# A minibinder against a serine protease inhibitor from Moniliophthora roreri

The starting design is a 76-residue minibinder with three helices and two strands, sitting mainly on loops of its target, a serine protease inhibitor from Moniliophthora roreri. All structures and binding effects here are computed, not measured.

Target: MSLEPGLYFIRNGDRAIGRLPQEDDSLEPKAVYVLPDIVERPNFEIKKIDSDNYTIVALGTPNGPTAQIDNKVYALLEEQDRAEKWRIVHVPQHGENSYIIRTDDQGRSWFAPEGAEQQIRCRPFMPPVPPNEIFEIIRLF

Starting design: SEVEELIDEIRKIYQSLPPEKRAKVGAVALKMPSIRGKKPSGREQPVAVSKMTPEQKEEYAKRLRKFLRIAKEIAQ

Computed backbone of the complex, before any changes:
Amino acid sequence: MSLEPGLYFIRNGDRAIGRLPQEDDSLEPKAVYVLPDIVERPNFEIKKIDSDNYTIVALGTPNGPTAQIDNKVYALLEEQDRAEKWRIVHVPQHGENSYIIRTDDQGRSWFAPEGAEQQIRCRPFMPPVPPNEIFEIIRLF
Amino acid sequence: SEVEELIDEIRKIYQSLPPEKRAKVGAVALKMPSIRGKKPSGREQPVAVSKMTPEQKEEYAKRLRKFLRIAKEIAQ
């Protein structure tokens, strides 16, 4: 099953994912976090690039496509051609709107650490799939 | 616990495999159902091992044993 292009809410369990509302005004990459609340906001734009890959843009001021840097997920405000071509794998066995978000080489997956305001990591994929790597991706618009 | 020992063994086997066999084990892992529980929000969600009831742990161990057998078969 493929995702339609649109604006999405992403969560891990009861924890929303996105950029912090207060970021410095530099153009350095901006971290993608486990947020402290569960408010359903359209924090991401997702668009299919080809048969297997998507861009995931983290909305903010300004928006930025996401990439892995040093095993952490960031929104790129410059050098946006370095954005990751994410593989978004539907895993309905873990829940109806559940997905695993993997690097193009499929070696790493998004990982939501325990706790509030923890940066999303991009860790080596290792079975069995832990709940920290399962994201609900819900189209809002 | 038995669940943690099974997970550890599965991961050791996975890490020892050449890339093509890791891909096969990974594909099976993606299809393995999670233990799901109802949260106060009313939504069913995957349950972390640390939060499983004893009944949930027993069911998960059963699924992990089945997965481990499949992983060993692929490893041959």

The binder's helices gather around the target's nonpolar loop stretch of Phe125, Met126, Pro127 and Pro128. A binder loop meets target His94, and the second strand reaches target Gly13, Asp14, Pro131, Ile134 and Glu136.

Each candidate is made from, and compared with, the parent, meaning the best design so far. Mutated residues belong to the binder, and the residues they touch belong to the target.

## 1. Val25 to Ser

Val25, in helix 2, grazes Pro127. For the serine variant, binding is predicted to deteriorate. No reliable pose emerges, but a hydroxyl may be a poor neighbor for the nonpolar proline ring.

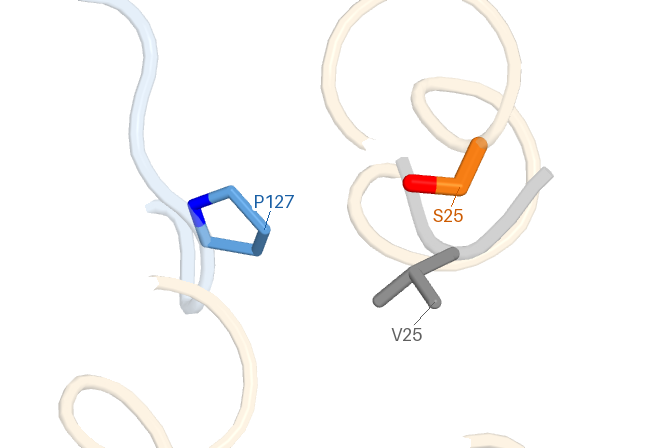
Val25 to Ser beside target Pro127, with the old side chain gray, the new one orange and the target blue. These views use one predicted model apiece and draw its polar contacts as dashes; a bond that most other predictions lack is treated as absent in the text.

## 2. Leu30 to Tyr, Met32 to Leu, Ser41 to Val, Gln45 to Trp

Leu30 rests on Phe125, and the Met32 backbone hydrogen-bonds to His94. Ser41 brushes Asp14, while Gln45 hydrogen-bonds to it and lies against Gly13. Introducing these mutations is expected to lower binding sharply. The binder cannot be placed with confidence. Two new aromatic rings may crowd the interface, though no single mutation can be blamed.

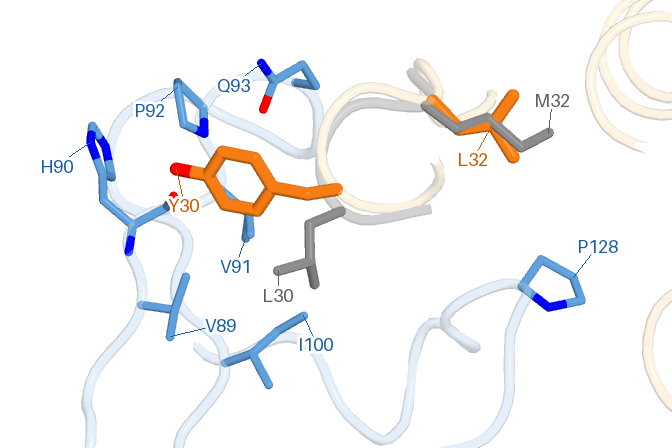
Leu30 to Tyr and Met32 to Leu, overlaid on the parent's pose near target Val91, Gln93 and Ile100.

## 3. Tyr14 to Leu

Tyr14, in helix 1, lies against Phe125 and Pro127. With leucine, the modelled hold loosens greatly. The pose becomes uncertain, plausibly because leucine cannot offer the two target rings a broad, flat face.

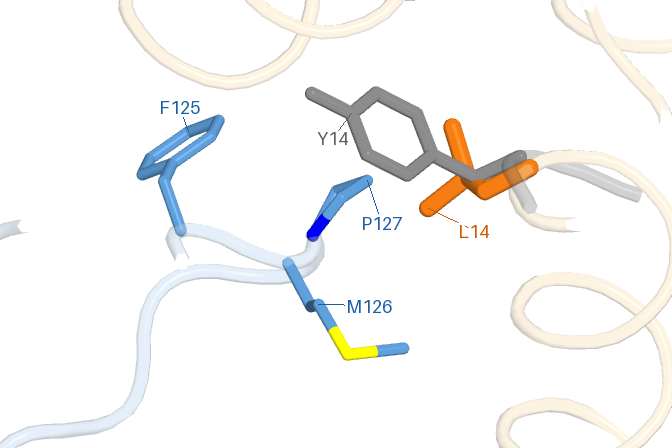
Tyr14 to Leu, overlaid on the parent's pose near target Phe125, Met126 and Pro127.

## 4. Arg11 to Leu, Gln15 to Lys, Ser34 to Tyr, Tyr60 to Arg

In helix 1, Arg11 and Gln15 contact Met126, and Arg11 hydrogen-bonds to the Pro127 backbone. Ser34 touches His94, and Tyr60 skims Pro128. The predicted effect on binding is strongly negative. There is no dependable pose to inspect, and losing the arginine's hydrogen bond is only one possible cause.

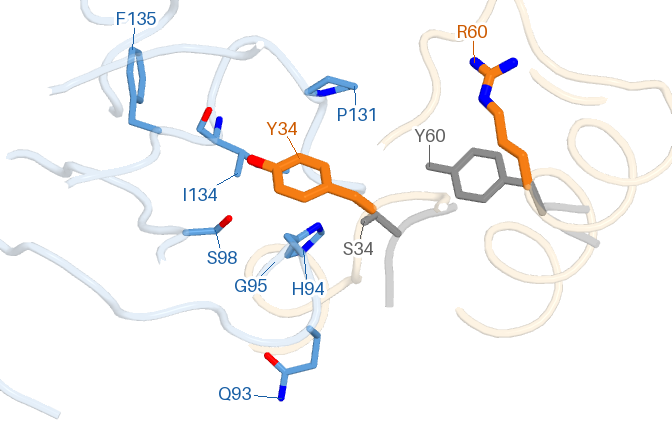
Ser34 to Tyr and Tyr60 to Arg, overlaid on the parent's pose with target His94, Pro131 and Ile134.

## 5. Pro46 to Tyr

Pro46, in strand 2, nestles against Pro131 and Ile134. The variant's computed grip is far looser than before. Its placement is unresolved. Tyrosine may be too large here, or the strand may need proline's rigidity.

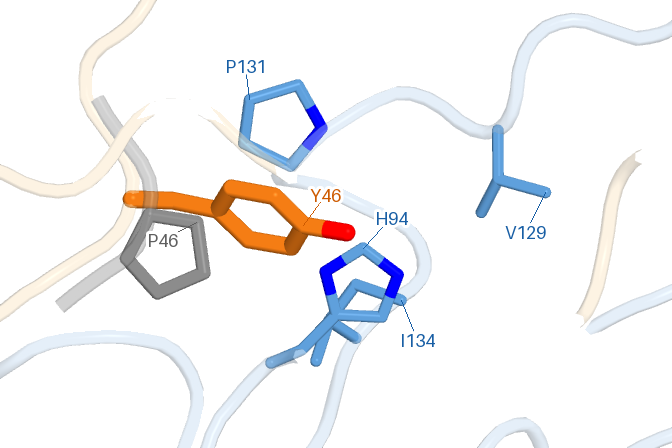
Pro46 to Tyr near target His94, Val129, Pro131 and Ile134.

## 6. Arg11 to Glu

Binder Arg11 lies along Met126 and hydrogen-bonds to the Pro127 backbone. Binding-wise, the glutamate variant is predicted to be severely impaired. No trustworthy pose results, perhaps because glutamate is shorter and cannot donate a hydrogen bond to a backbone carbonyl.

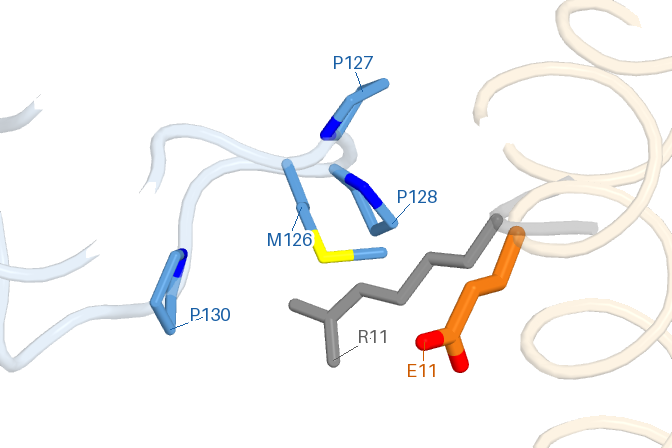
Arg11 to Glu, overlaid on the parent's pose near target Met126, Pro127 and Pro128.

## 7. Arg43 to Lys, Ala48 to Tyr

Arg43, in strand 2, forms salt bridges with Asp14 and Glu136 and hydrogen-bonds to the Gly13 backbone, while lying against the target's like-charged Arg11. Loop residue Ala48 scarcely reaches Pro131. For this variant, predicted binding improves greatly, and it replaces the starting design as parent.

Tyr48 spreads over Glu114, Pro131 and Asn132. Lys43 keeps the Glu136 bridge and remains near target Arg11. Binder Lys39 now pairs with Asp14, and the Leu30 backbone bonds to His94. The ring probably covers unused surface, although this candidate cannot separate the two mutations.

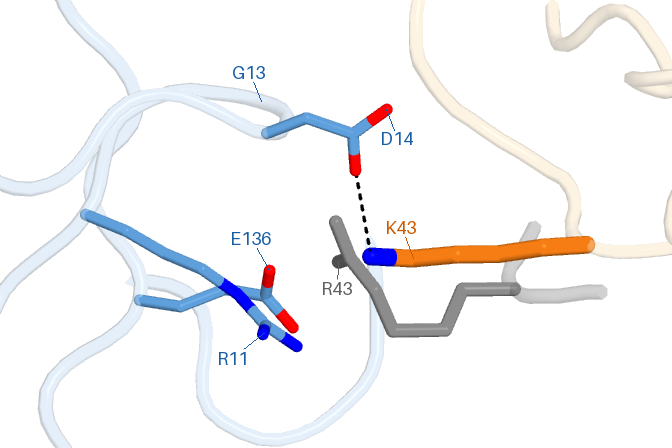
Arg43 to Lys among target Arg11, Gly13, Asp14 and Glu136.

## 8. Gly26 to Glu, Leu30 to Ile, Ser34 to Leu, Ser41 to Asn

In helix 2, Gly26 grazes Phe125, while Leu30 rests on it and bonds to His94 through its backbone. In the loops, Ser34 brushes Gln93 and His94, and Ser41 has no lasting contact. Introducing all four mutations is expected to raise binding, and they are carried forward.

Glu26 forms a salt bridge with Arg102 and leans on Phe125. Ile30 meets Val91 and keeps its backbone bond, Leu34 contacts His94, Pro131 and Ile134, and Asn41 stays free. Binder Ser50 gains a hydrogen bond to Glu114. The new charge pair and nonpolar packing seem to outweigh losing the Lys43 bridge and the bonds from Met32 and Arg36 to His94.

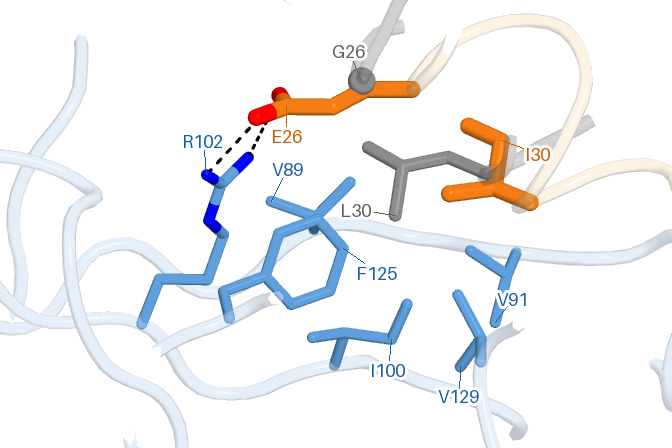
Leu30 to Ile and Gly26 to Glu near target Val91, Ile100, Arg102 and Phe125.

## 9. Glu26 to Arg, Arg36 to Gln, Lys43 to Arg, Tyr48 to Ala

Glu26 pairs with Arg102, Arg36 skims His94, and Lys43 has no steady partner. Tyr48 covers its patch and, in this parent, hydrogen-bonds to Asn12 and Arg15. With these mutations, the modelled hold loosens greatly.

Arg26 faces the like charge of Arg102, while Gln36 and Ala48 make only glancing contact. Arg43 recovers its bridges to Asp14 and Glu136, apparently too little to offset the repulsion and the missing ring.

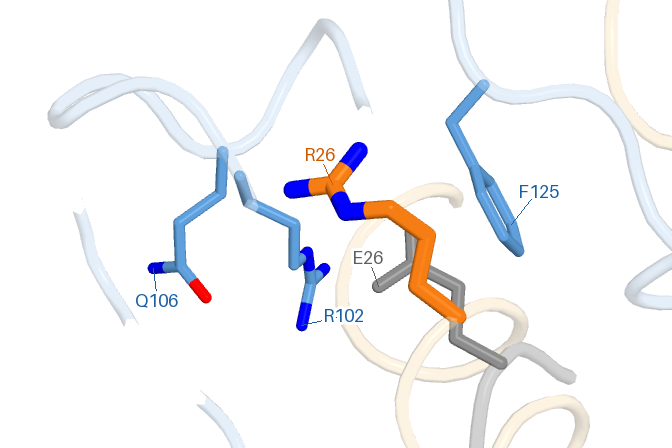
Glu26 to Arg near target Arg102, Gln106 and Phe125.

## 10. Ala29 to Gly, Gln45 to Asn, Tyr48 to Met, Tyr60 to Thr

Tyr48 both packs and hydrogen-bonds. The others touch lightly: Ala29 at Pro127 and Val129, Gln45 at Gly13 and Asp14, and Tyr60 at Pro128. The computed effect on binding is strongly negative.

Met48 still covers Glu114, Pro131 and Asn132 but loses the bonds to Asn12 and Arg15, and Thr60 loses touch with the target. Those bonds may matter, and glycine may also destabilize helix 2.

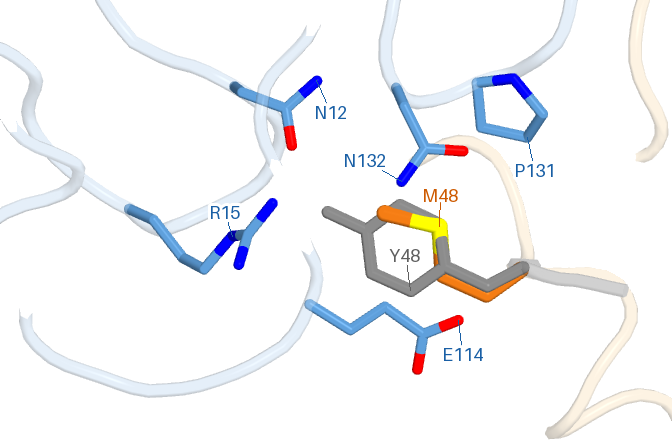
Tyr48 to Met among target Asn12, Arg15, Glu114, Pro131 and Asn132.

## 11. Ser50 to Gln, Phe67 to Tyr

Loop residue Ser50 hydrogen-bonds to Glu114, and Phe67, in helix 3, rests on Pro127. The variant's predicted grip is much looser than before.

Gln50 keeps the bond and Tyr67 touches both Pro127 and Pro128, while binder Ile10 loses Pro127. These contacts do not readily explain so large a drop, though a hydroxyl may fit poorly in this nonpolar cluster.

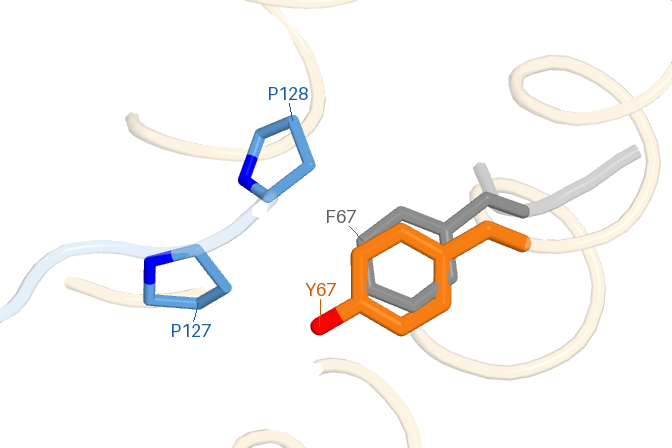
Phe67 to Tyr beside target Pro127 and Pro128.

## 12. Tyr48 to Ala

Tyr48 bonds to Asn12 and Arg15 and covers Glu114, Pro131 and Asn132. Binding-wise, the alanine variant is predicted to be badly impaired.

Ala48 only grazes Pro131, and binder Ser50 and Leu34 lose Glu114 and Ile134, respectively. This lone mutation isolates the tyrosine's importance and suggests that it also steadies nearby contacts.

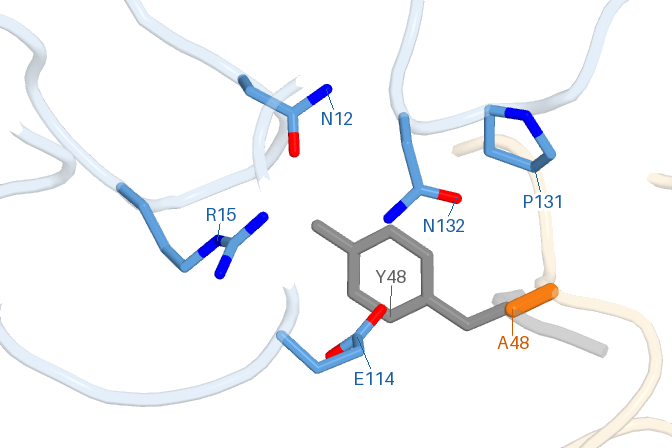
Tyr48 to Ala among target Asn12, Arg15, Glu114, Pro131 and Asn132.

## 13. Val25 to Trp, Ala29 to Leu, Lys43 to Ala, Tyr48 to Ala

Val25 sits against Pro127, which Ala29 brushes. Lys43 is unpartnered, and Tyr48 spans its usual patch. For this variant, computed binding deteriorates sharply.

Leu29 reaches Pro127, but Trp25 and Ala43 make no stable contact and Ala48 hardly meets Pro131. Removing the tyrosine could by itself explain the result, so the other mutations are hard to judge.

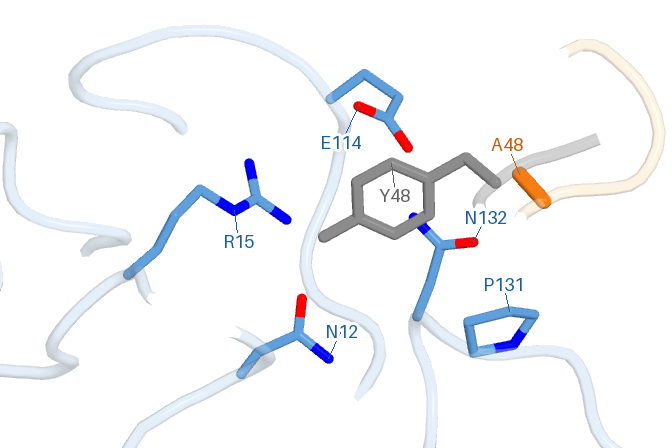
Tyr48 to Ala with target Asn12, Arg15, Glu114, Pro131 and Asn132.

## 14. Tyr48 to Trp

Tyr48 combines ring packing with hydrogen bonds to Asn12 and Arg15. Introducing tryptophan is expected to lower binding, though less than alanine does.

Trp48 lies against Arg15, Glu114 and Pro131 but makes neither bond and loses Asn132. A ring apparently does part of the job, with tyrosine's hydroxyl and shape supplying the rest.

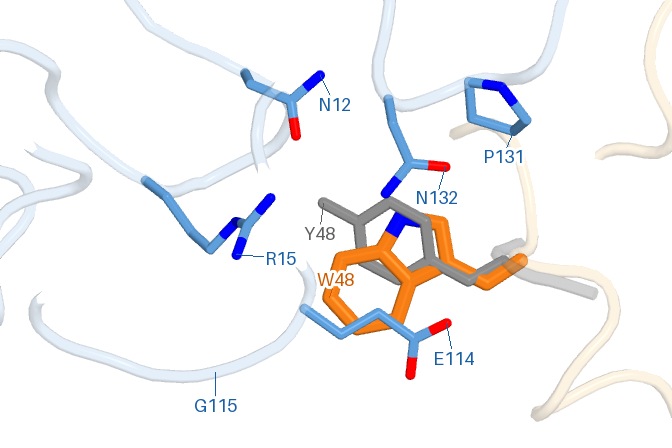
Tyr48 to Trp near target Asn12, Arg15, Glu114, Pro131 and Asn132.

## 15. Ala29 to Lys, Lys39 to Arg

Ala29 skims Pro127 and Val129, and Lys39, in strand 1, forms a salt bridge with Asp14. With both mutations, the modelled hold loosens greatly.

The pose shifts. Lys29 grazes Gln93, and Arg39 pairs with Glu136 while pressing against target Arg11. Charge repulsion there, or a long charged chain beside the nonpolar loop, may be responsible.

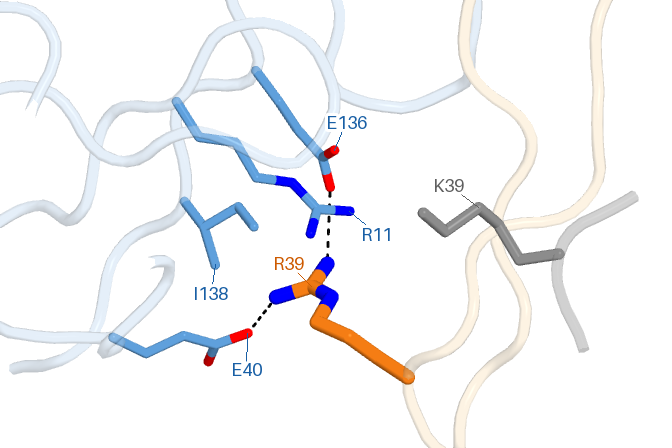
Lys39 to Arg, with the parent overlaid on the new pose, near target Arg11, Glu40, Glu136 and Ile138.

## 16. Gly37 to Val

Gly37, in strand 1, has no persistent target contact. The predicted effect of valine is roughly neutral, and the parent is retained. Binder Gln45 settles against Gly13, but Val37 itself finds no partner, which probably explains the indifference.

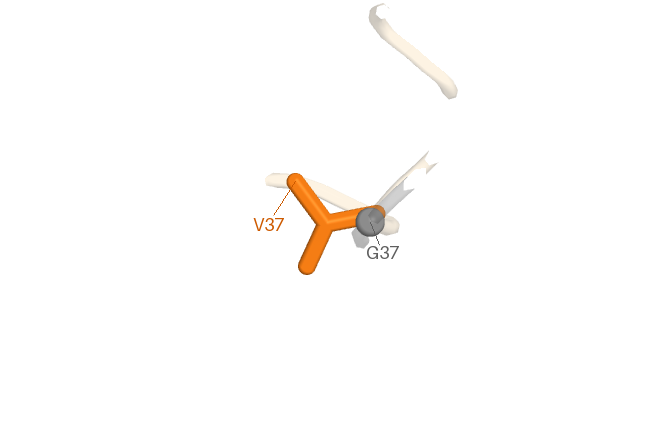
Gly37 to Val, with no target residue close enough to draw.

## 17. Phe67 to Leu

Phe67 reaches from helix 3 to Pro127. The leucine variant's computed grip is tighter than before, and the mutation is kept. Leu67 contacts Pro128 instead. A smaller nonpolar side chain may fit the proline pair better, a reading consistent with the tyrosine in candidate 11.

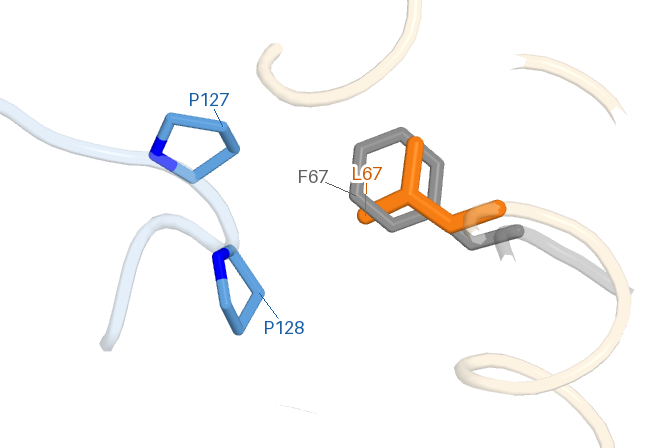
Phe67 to Leu beside target Pro127 and Pro128.

## What the target wants from a binder

Candidate 17 is the best design overall, predicted to bind far better than the start. It carries Gly26 to Glu, Leu30 to Ile, Ser34 to Leu, Ser41 to Asn, Arg43 to Lys, Ala48 to Tyr and Phe67 to Leu.

Final design: SEVEELIDEIRKIYQSLPPEKRAKVEAVAIKMPLIRGKKPNGKEQPVYVSKMTPEQKEEYAKRLRKLLRIAKEIAQ

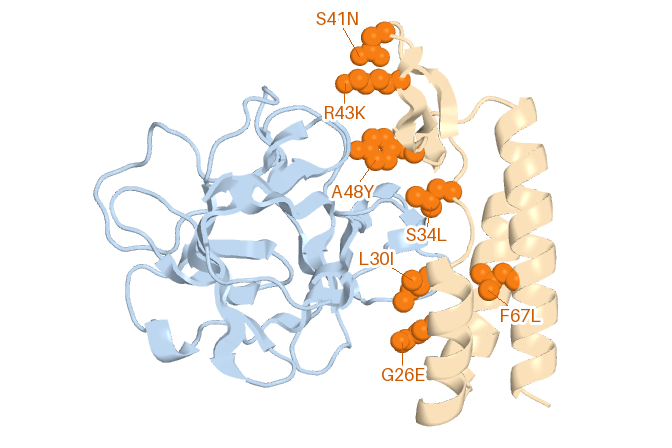
The final complex, with the target pale blue, the binder pale orange and side chains that differ from the start as orange spheres.

The predictions favor a close, largely nonpolar fit around the target loop from Phe125 to Pro128. On the binder, that means a ring at Tyr14, a hydrogen-bond donor at Arg11, and modest aliphatic side chains at Val25 and Leu67. Near target Pro131, they favor compact Pro46 and especially Tyr48, which both packs and hydrogen-bonds. Binder Glu26 opposite target Arg102, with nonpolar Ile30 and Leu34 near target His94, is supported only as part of a group.

The predictions disfavor serine at binder position 25, glutamate at 11, leucine at 14, tyrosine at 46 and every tested replacement of Tyr48. With less certainty, they also argue against bringing new positive charge up to the target's Arg102 or Arg11.